# Minibinder variants against a rubredoxin-like domain-containing protein

A phenylalanine on the last strand of the target, a rubredoxin-like domain-containing protein, lay at the heart of the modelled site. The starting minibinder surrounded its ring with nonpolar side chains and paired a strand alongside it.

Target sequence: MAQANRYICGSCGKAIVAWSDGNPYYIDNAGKKQYAHHPDHEKLDMCIGNDGEHMCLKCGAEFMVDSRTPIKACPKCAAREIADTCDLEGKRCPSCKSGVFECDTDYFCIS

Starting binder: GIRIEYNLSDDLRVIARLEKGRRFYDVYYRDKGKFFHDIFLIDKRIRPKFVIFDFVGEVYEFPNELNQN

Co-folded model of the target and the binder:
């Protein structure tokens, strides 16, 4: 199972929920990427990579980054300021550009 | 320490425990005939009134009885 944290911009209230397990995947016999989810431990044990949720800190685009083919720049605006959503605490909010993401101390979820 | 057991279903049991000021959730569950145990150490800053578990689309919500500081 995985734990979620919620990050909220202290100025504008933009909120992101980040799950600790990301999006694990394996490659099937046909060569196709297949995602596995808790509680399917047989398929989770087959996983070879993870498509992690990321955010561009300049333009606010949200996208997945494959752990096996990492990228250095936002696919929308080419800015290098991209972050894994699990690492948003303290980052400046791209929506309002004035607040920072803070850990929501009133949020706790396990799935 | 404090130990509180929640028997949420035949396939899901949660133990909330406080050890040396640290809050843990032990999650025992069954899937496809296999038994699993996950442990979650709670960041000391996280102090919700309720804790939420989502197990295979079933949502369980209980009071956070481990709130101590």
């Amino acid at each position: 199972m995985a734990q979620a944290n919620r990050y909220i911009c202290g100025s504008c209230g933009k909120a992101i929920v980040a799950w600790s397990d990301g999006n694990p995947y394996y490659i099937d016999n046909a060569g196709k990427k297949q995602y596995a989810h808790h509680p399917d431990h047989e398929k989770l044990d087959m996983c070879i990579g993870n498509d992690g949720e990321h955010m561009c800190l300049k333009c606010g685009a949200e996208f997945m980054v494959d752990s096996r083919t990492p990228i250095k720049a936002c696919p929308k605006c080419a800015a290098r300021e991209i972050a894994d959503t699990c690492d948003l605490e303290g980052k400046r909010c791209p929506s309002c550009k004035s607040g920072v993401f803070e850990c929501d101390t009133d949020y706790f979820c396990i799935s | 320490g404090i130990r509180i057991e929640y028997n949420l279903s035949d396939d899901l049991r949660v133990i909330a425990r406080l050890e040396k000021g640290r809050r843990f959730y032990d999650v025992y569950y069954r899937d496809k005939g296999k038994f699993f145990h996950d442990i979650f150490l709670i960041d000391k800053r996280i102090r919700p009134k309720f804790v939420i578990f989502d197990f295979v689309g079933e949502v369980y919500e209980f009071p956070n009885e481990l709130n101590q500081n």

Every complex described here was computed, so each outcome was a prediction and not a measurement. Each variant was built from and compared with the incumbent, the best design so far. Residues are the binder's unless marked as the target's.

## Trp41 and Ser45

Tryptophan in place of Leu41, with serine in place of Arg45, was expected to hurt severely. Leu41 had only grazed target Gln3, while Arg45 had formed a salt bridge with target Glu89. The variant could not be placed reliably, perhaps because of the lost charge or the added bulk.

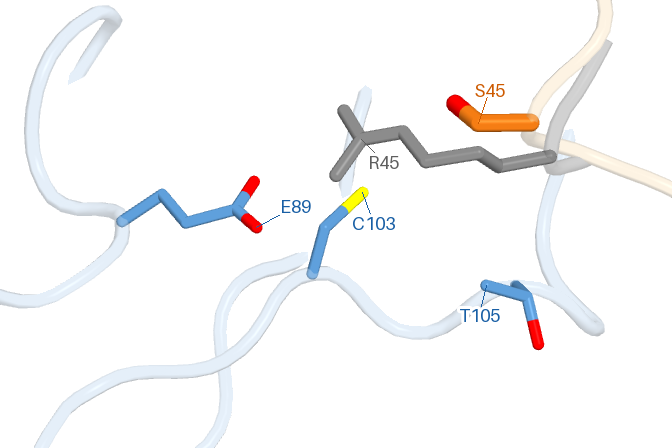
Serine (orange) in place of Arg45 (gray), with target Glu89, Cys103 and Thr105 (blue). In every panel, a dashed line is a polar contact in that particular model; the text counts only contacts that most of the models share.

## Trp51 and Phe52

Tryptophan in place of Val51 and phenylalanine in place of Ile52 were expected to hurt badly. Val51 had rested against target Phe108, and the Ile52 backbone had paired with target Phe108 and Ile110. No dependable complex emerged, possibly because the rings crowded the paired strands.

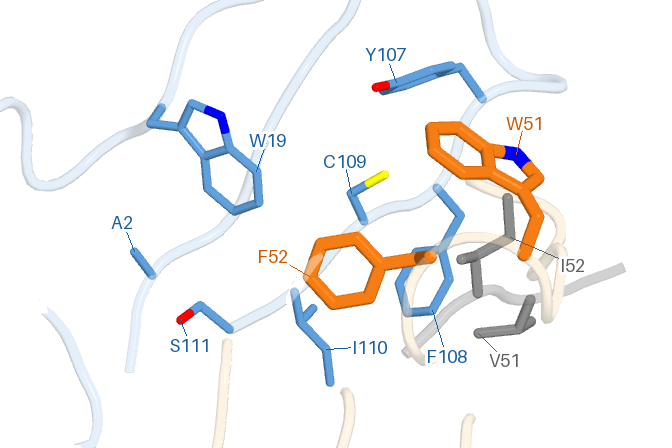
Trp51 and Phe52, with target Trp19 and Tyr107 through Ser111.

## Leu27 and Trp53

With leucine in place of Val27 and tryptophan in place of Phe53, the mutations were expected to hurt. The original residues had touched target Met1 and Ile110, respectively. Both replacements were larger and may have lacked room, though the binding geometry was uncertain.

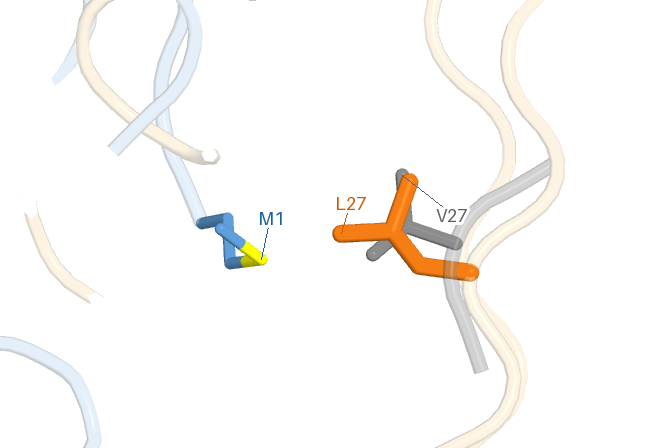
Leucine in place of Val27, overlaid on the earlier pose beside target Met1.

## Phe31

Phenylalanine in place of Asp31 was expected to help, and this variant became the incumbent. The aspartate had touched target Pro39, whereas the ring covered both target Pro39 and Asp40. Aromatic rings stack well on proline, and removing a negative charge near target Asp40 may also have eased repulsion. Elsewhere, Pro48 reached target Tyr107 and Phe40 left target Gln3.

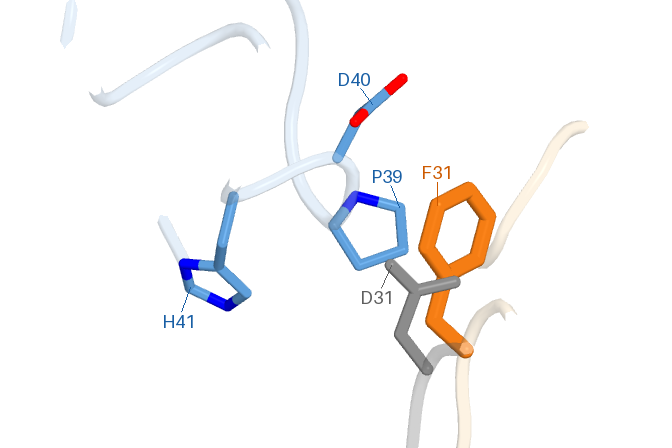
Phenylalanine in place of Asp31, with target Pro39, Asp40 and His41.

## Met31 and Thr47

Methionine in place of Phe31, alongside threonine in place of Arg47, was expected to hurt greatly. The complex became unreliable. Arg47 had bonded to target Thr105 backbone to backbone, which threonine could also do, so losing the ring over target Pro39 was a plausible but unproven cause.

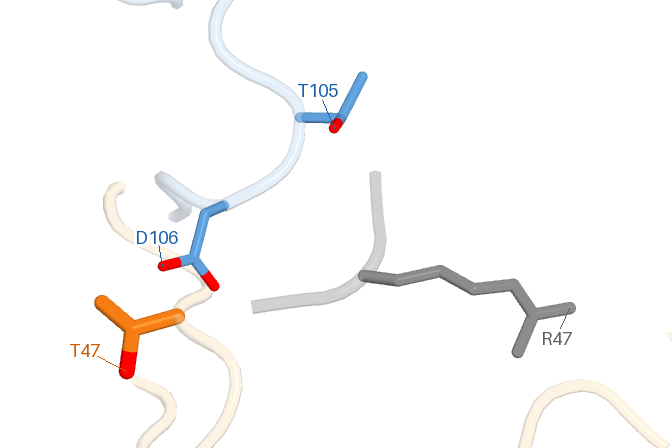
Threonine in place of Arg47, overlaid on the earlier pose near target Thr105 and Asp106.

## Val31 and Leu45

Putting valine in place of Phe31 and leucine in place of Arg45 was expected to hurt sharply. No trustworthy arrangement was found. Valine offered less surface for target Pro39 and Asp40, and leucine had no charge for target Glu89; either could have mattered.

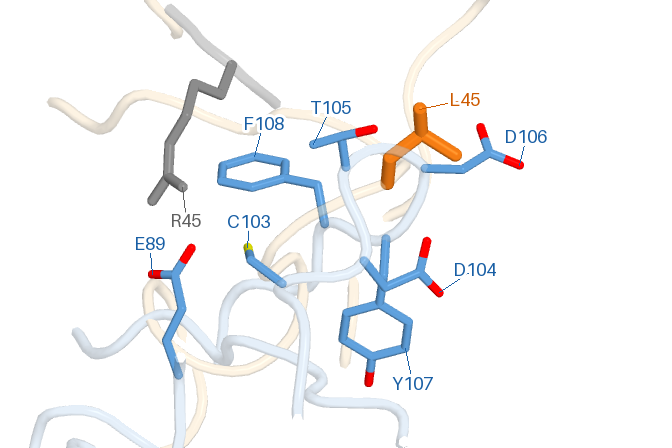
Leucine in place of Arg45, overlaid on the earlier pose with target Glu89 and Cys103 through Phe108.

## Trp54 and Val55

Together, tryptophan in place of Asp54 and valine in place of Phe55 were expected to hurt severely. The Asp54 backbone had bonded to target Ile110 and Ser111, and Phe55 had met target Met1 and Pro39. The mutations may have disturbed this end of the strand, but no reliable model showed how.

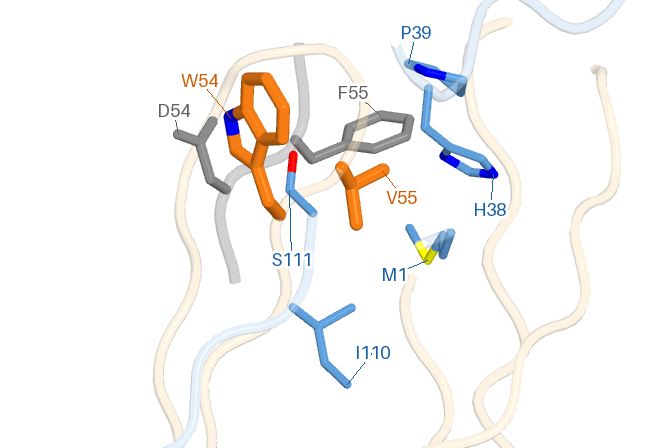
Trp54 and Val55, overlaid on the earlier pose with target Met1, Pro39, Ile110 and Ser111.

## Arg32 and Phe38

Arginine in place of Lys32, with phenylalanine in place of Asp38, was expected to hurt badly. Lys32 had formed a salt bridge with target Asp40, and Asp38 a hydrogen bond to the target Met1 backbone. The variant's placement was uncertain. Arginine kept the charge, making the nonpolar ring the likelier culprit, although neither mutation was tested alone.

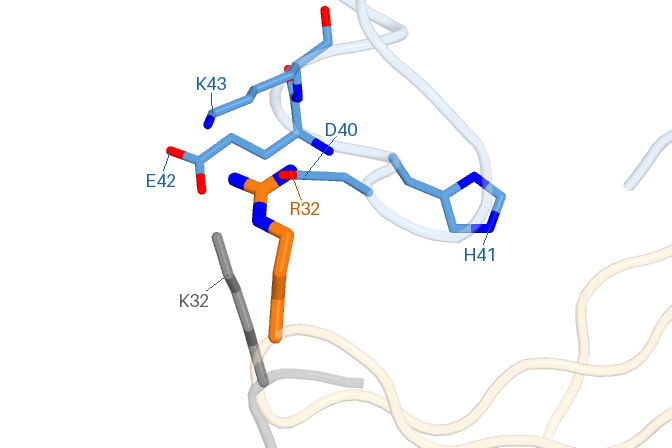
Arginine in place of Lys32, overlaid on the earlier pose by target Asp40 through Lys43.

## Tyr36 and Ile40

Tyrosine in place of Phe36 and isoleucine in place of Phe40 were expected to help, and both were carried forward. Tyr36 kept the contact with target His41. Ile40 retained target Met1 and Ile110 and added target Gln3 and Phe108, although Asp38 lost its hydrogen bond. The branched side chain may have fitted better than a flat ring, but the credit belonged to the pair.

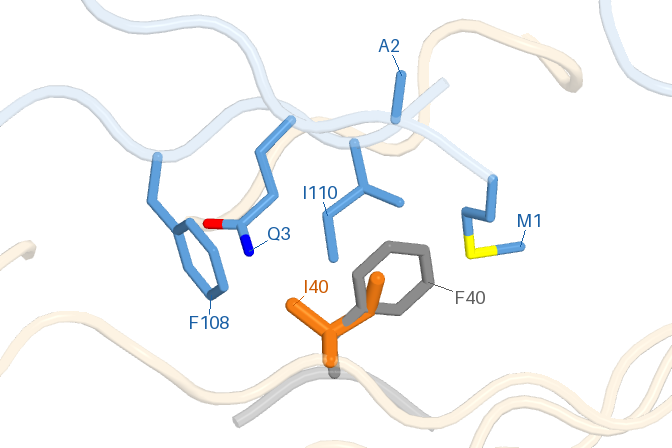
Isoleucine in place of Phe40, among target Met1, Gln3, Phe108 and Ile110.

## Phe52

On its own, phenylalanine in place of Ile52 was expected to hurt. The backbone pairing and the contact with target Cys109 both survived, and Tyr25 gained a contact with target Ile110, so the contacts did not explain the decline.

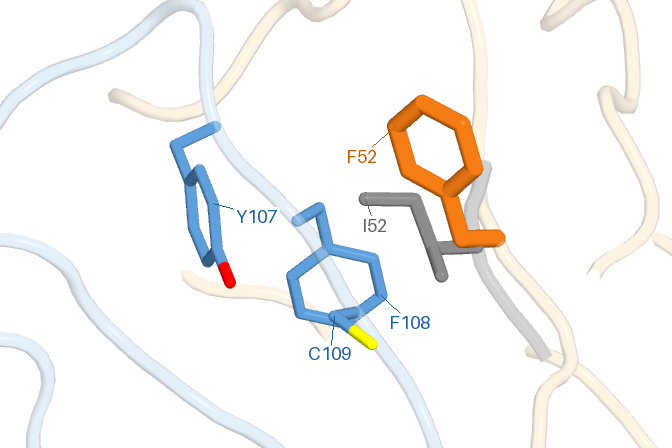
Phenylalanine in place of Ile52, beside target Tyr107, Phe108 and Cys109.

## Leu25 and Val53

Leucine in place of Tyr25, combined with valine in place of Phe53, was expected to help, giving a new incumbent. Tyr25 had leaned on target Phe108, which Leu25 only brushed. Val53 kept the contact with target Ile110, and Asp38 regained its bond to target Met1. Valine's preference for strands may have contributed, but the two effects were not separated.

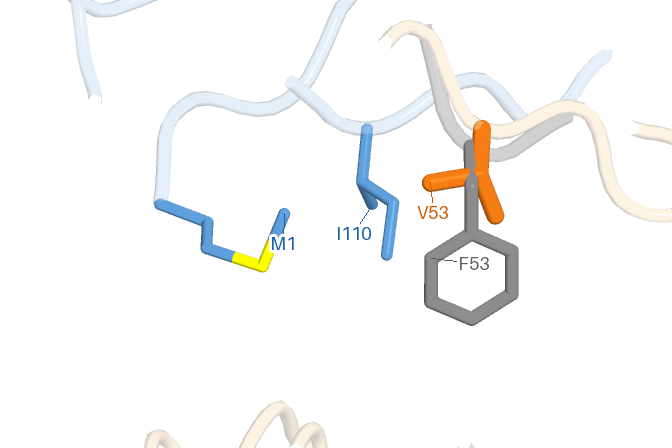
Valine in place of Phe53, with target Met1 and Ile110.

## Lys45 and Phe54

The pairing of lysine in place of Arg45 with phenylalanine in place of Asp54 was expected to hurt greatly. No convincing complex resulted. In principle, lysine could still pair with target Glu89 and phenylalanine could keep the backbone bonds to target Ile110 and Ser111, so the old contacts offered no clear explanation.

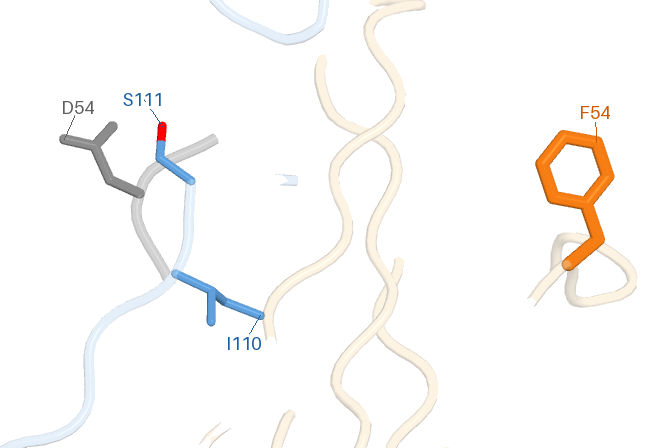
Phenylalanine in place of Asp54, overlaid on the earlier pose near target Ile110 and Ser111.

## Gly31 and Glu49

Glycine in place of Phe31 and glutamate in place of Lys49 were expected to hurt severely. The binder had no settled position. Glycine removed the ring that had covered target Pro39 and Asp40, while glutamate may have repelled target Asp106, to which the Lys49 backbone had bonded.

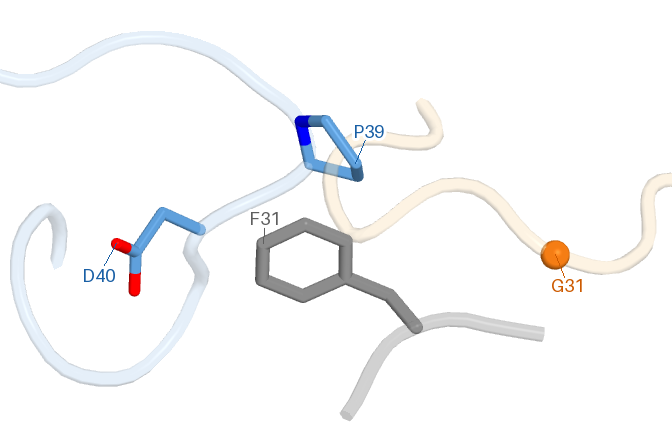
Glycine in place of Phe31, overlaid on the earlier pose with target Pro39 and Asp40.

## Asn49

As a single mutation, asparagine in place of Lys49 was expected to hurt badly. It left no reliable complex, which the old backbone bond to target Asp106 did not account for. Lysine's positive charge may have mattered near that acidic residue.

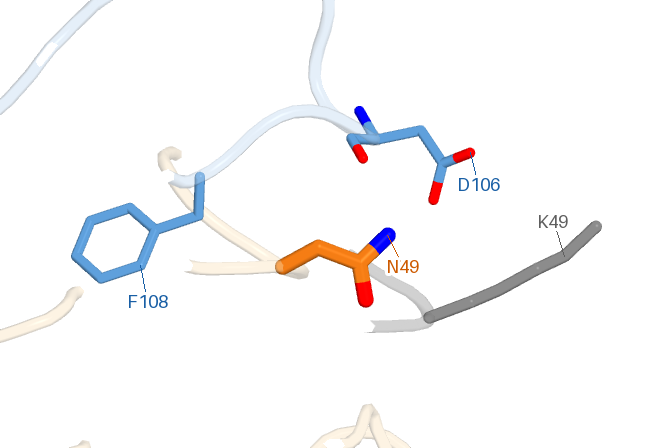
Asparagine in place of Lys49, with target Asp106 and Phe108.

## Glu41 and Pro43

Little change was expected from glutamate in place of Leu41 and proline in place of Asp43, and the incumbent stayed. Position 41 remained peripheral. Pro43 met target Phe108, whereas Asp43 had lacked a steady partner. Other contacts appeared too, including a bond from Asp38 to target His38, without a net predicted benefit.

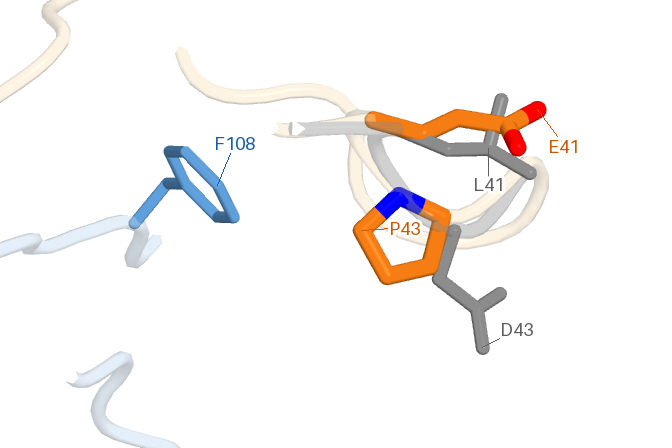
Glu41 and Pro43, with target Phe108.

## Asn41 and Val42

Asparagine in place of Leu41 and valine in place of Ile42 were expected to make little difference and were not kept. Asn41 made no lasting target contact, and Val42 still lay against target Phe108. Pro48 shifted from target Phe108 to target Tyr107, and Tyr29 lost its hold on target His38.

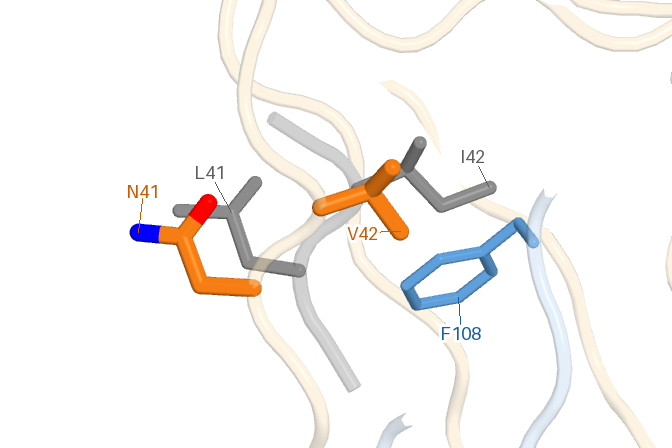
Asn41 and Val42, with target Phe108.

## Leu38 and Tyr49

Leucine in place of Asp38, with tyrosine in place of Lys49, was expected to hurt sharply. The complex could not be modelled with confidence. Leucine's side chain could not hydrogen-bond to target Met1, and tyrosine removed the positive charge near target Asp106; either loss might have sufficed.

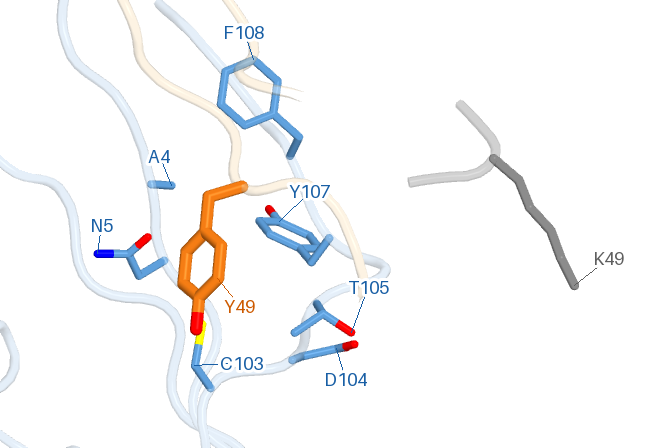
Tyrosine in place of Lys49, overlaid on the earlier pose with target Asp104, Thr105, Tyr107 and Phe108.

## The resulting design

The best design carried Leu25, Phe31, Tyr36, Ile40 and Val53. Together these mutations were expected to help greatly relative to the start, and the interface was predicted with confidence.

Final binder: GIRIEYNLSDDLRVIARLEKGRRFLDVYYRFKGKFYHDIILIDKRIRPKFVIVDFVGEVYEFPNELNQN

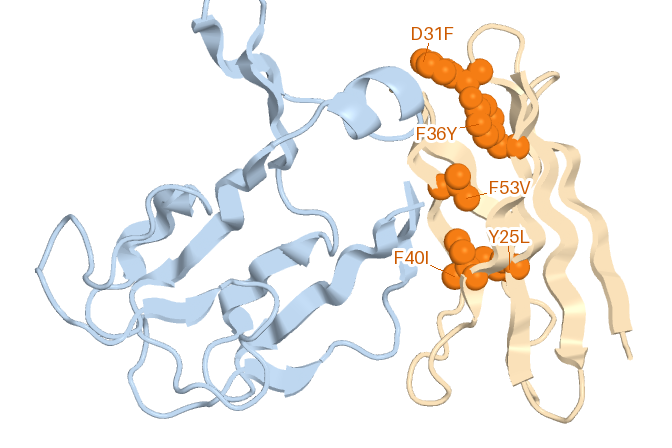
The final complex, with the target pale blue, the binder pale orange and the mutated side chains as orange spheres.

## What the predictions favored

The favored binder paired the backbone of Ile52 and Asp54 with the target's last strand. Modest nonpolar side chains surrounded that strand: Ile42, Ile46, Pro48 and Val51 at target Phe108, and Ile40 and Val53 at target Ile110. Aromatic rings suited the target stretch from His38 to His41, which met Tyr29, Tyr36 and Phe31, the only mutation predicted to help on its own.

The predictions also favored keeping positive charges at Lys32, Arg45 and Lys49, near target Asp40, Glu89 and Asp106, and a hydrogen-bond acceptor at Asp38 for target Met1. Of these, only Lys49 was mutated alone. Position 41 tolerated polar residues. The clearest things to avoid were asparagine at 49 and phenylalanine at 52. Paired mutations also argued, less directly, against losing the ring at 31 or placing tryptophan at 51, 53 or 54.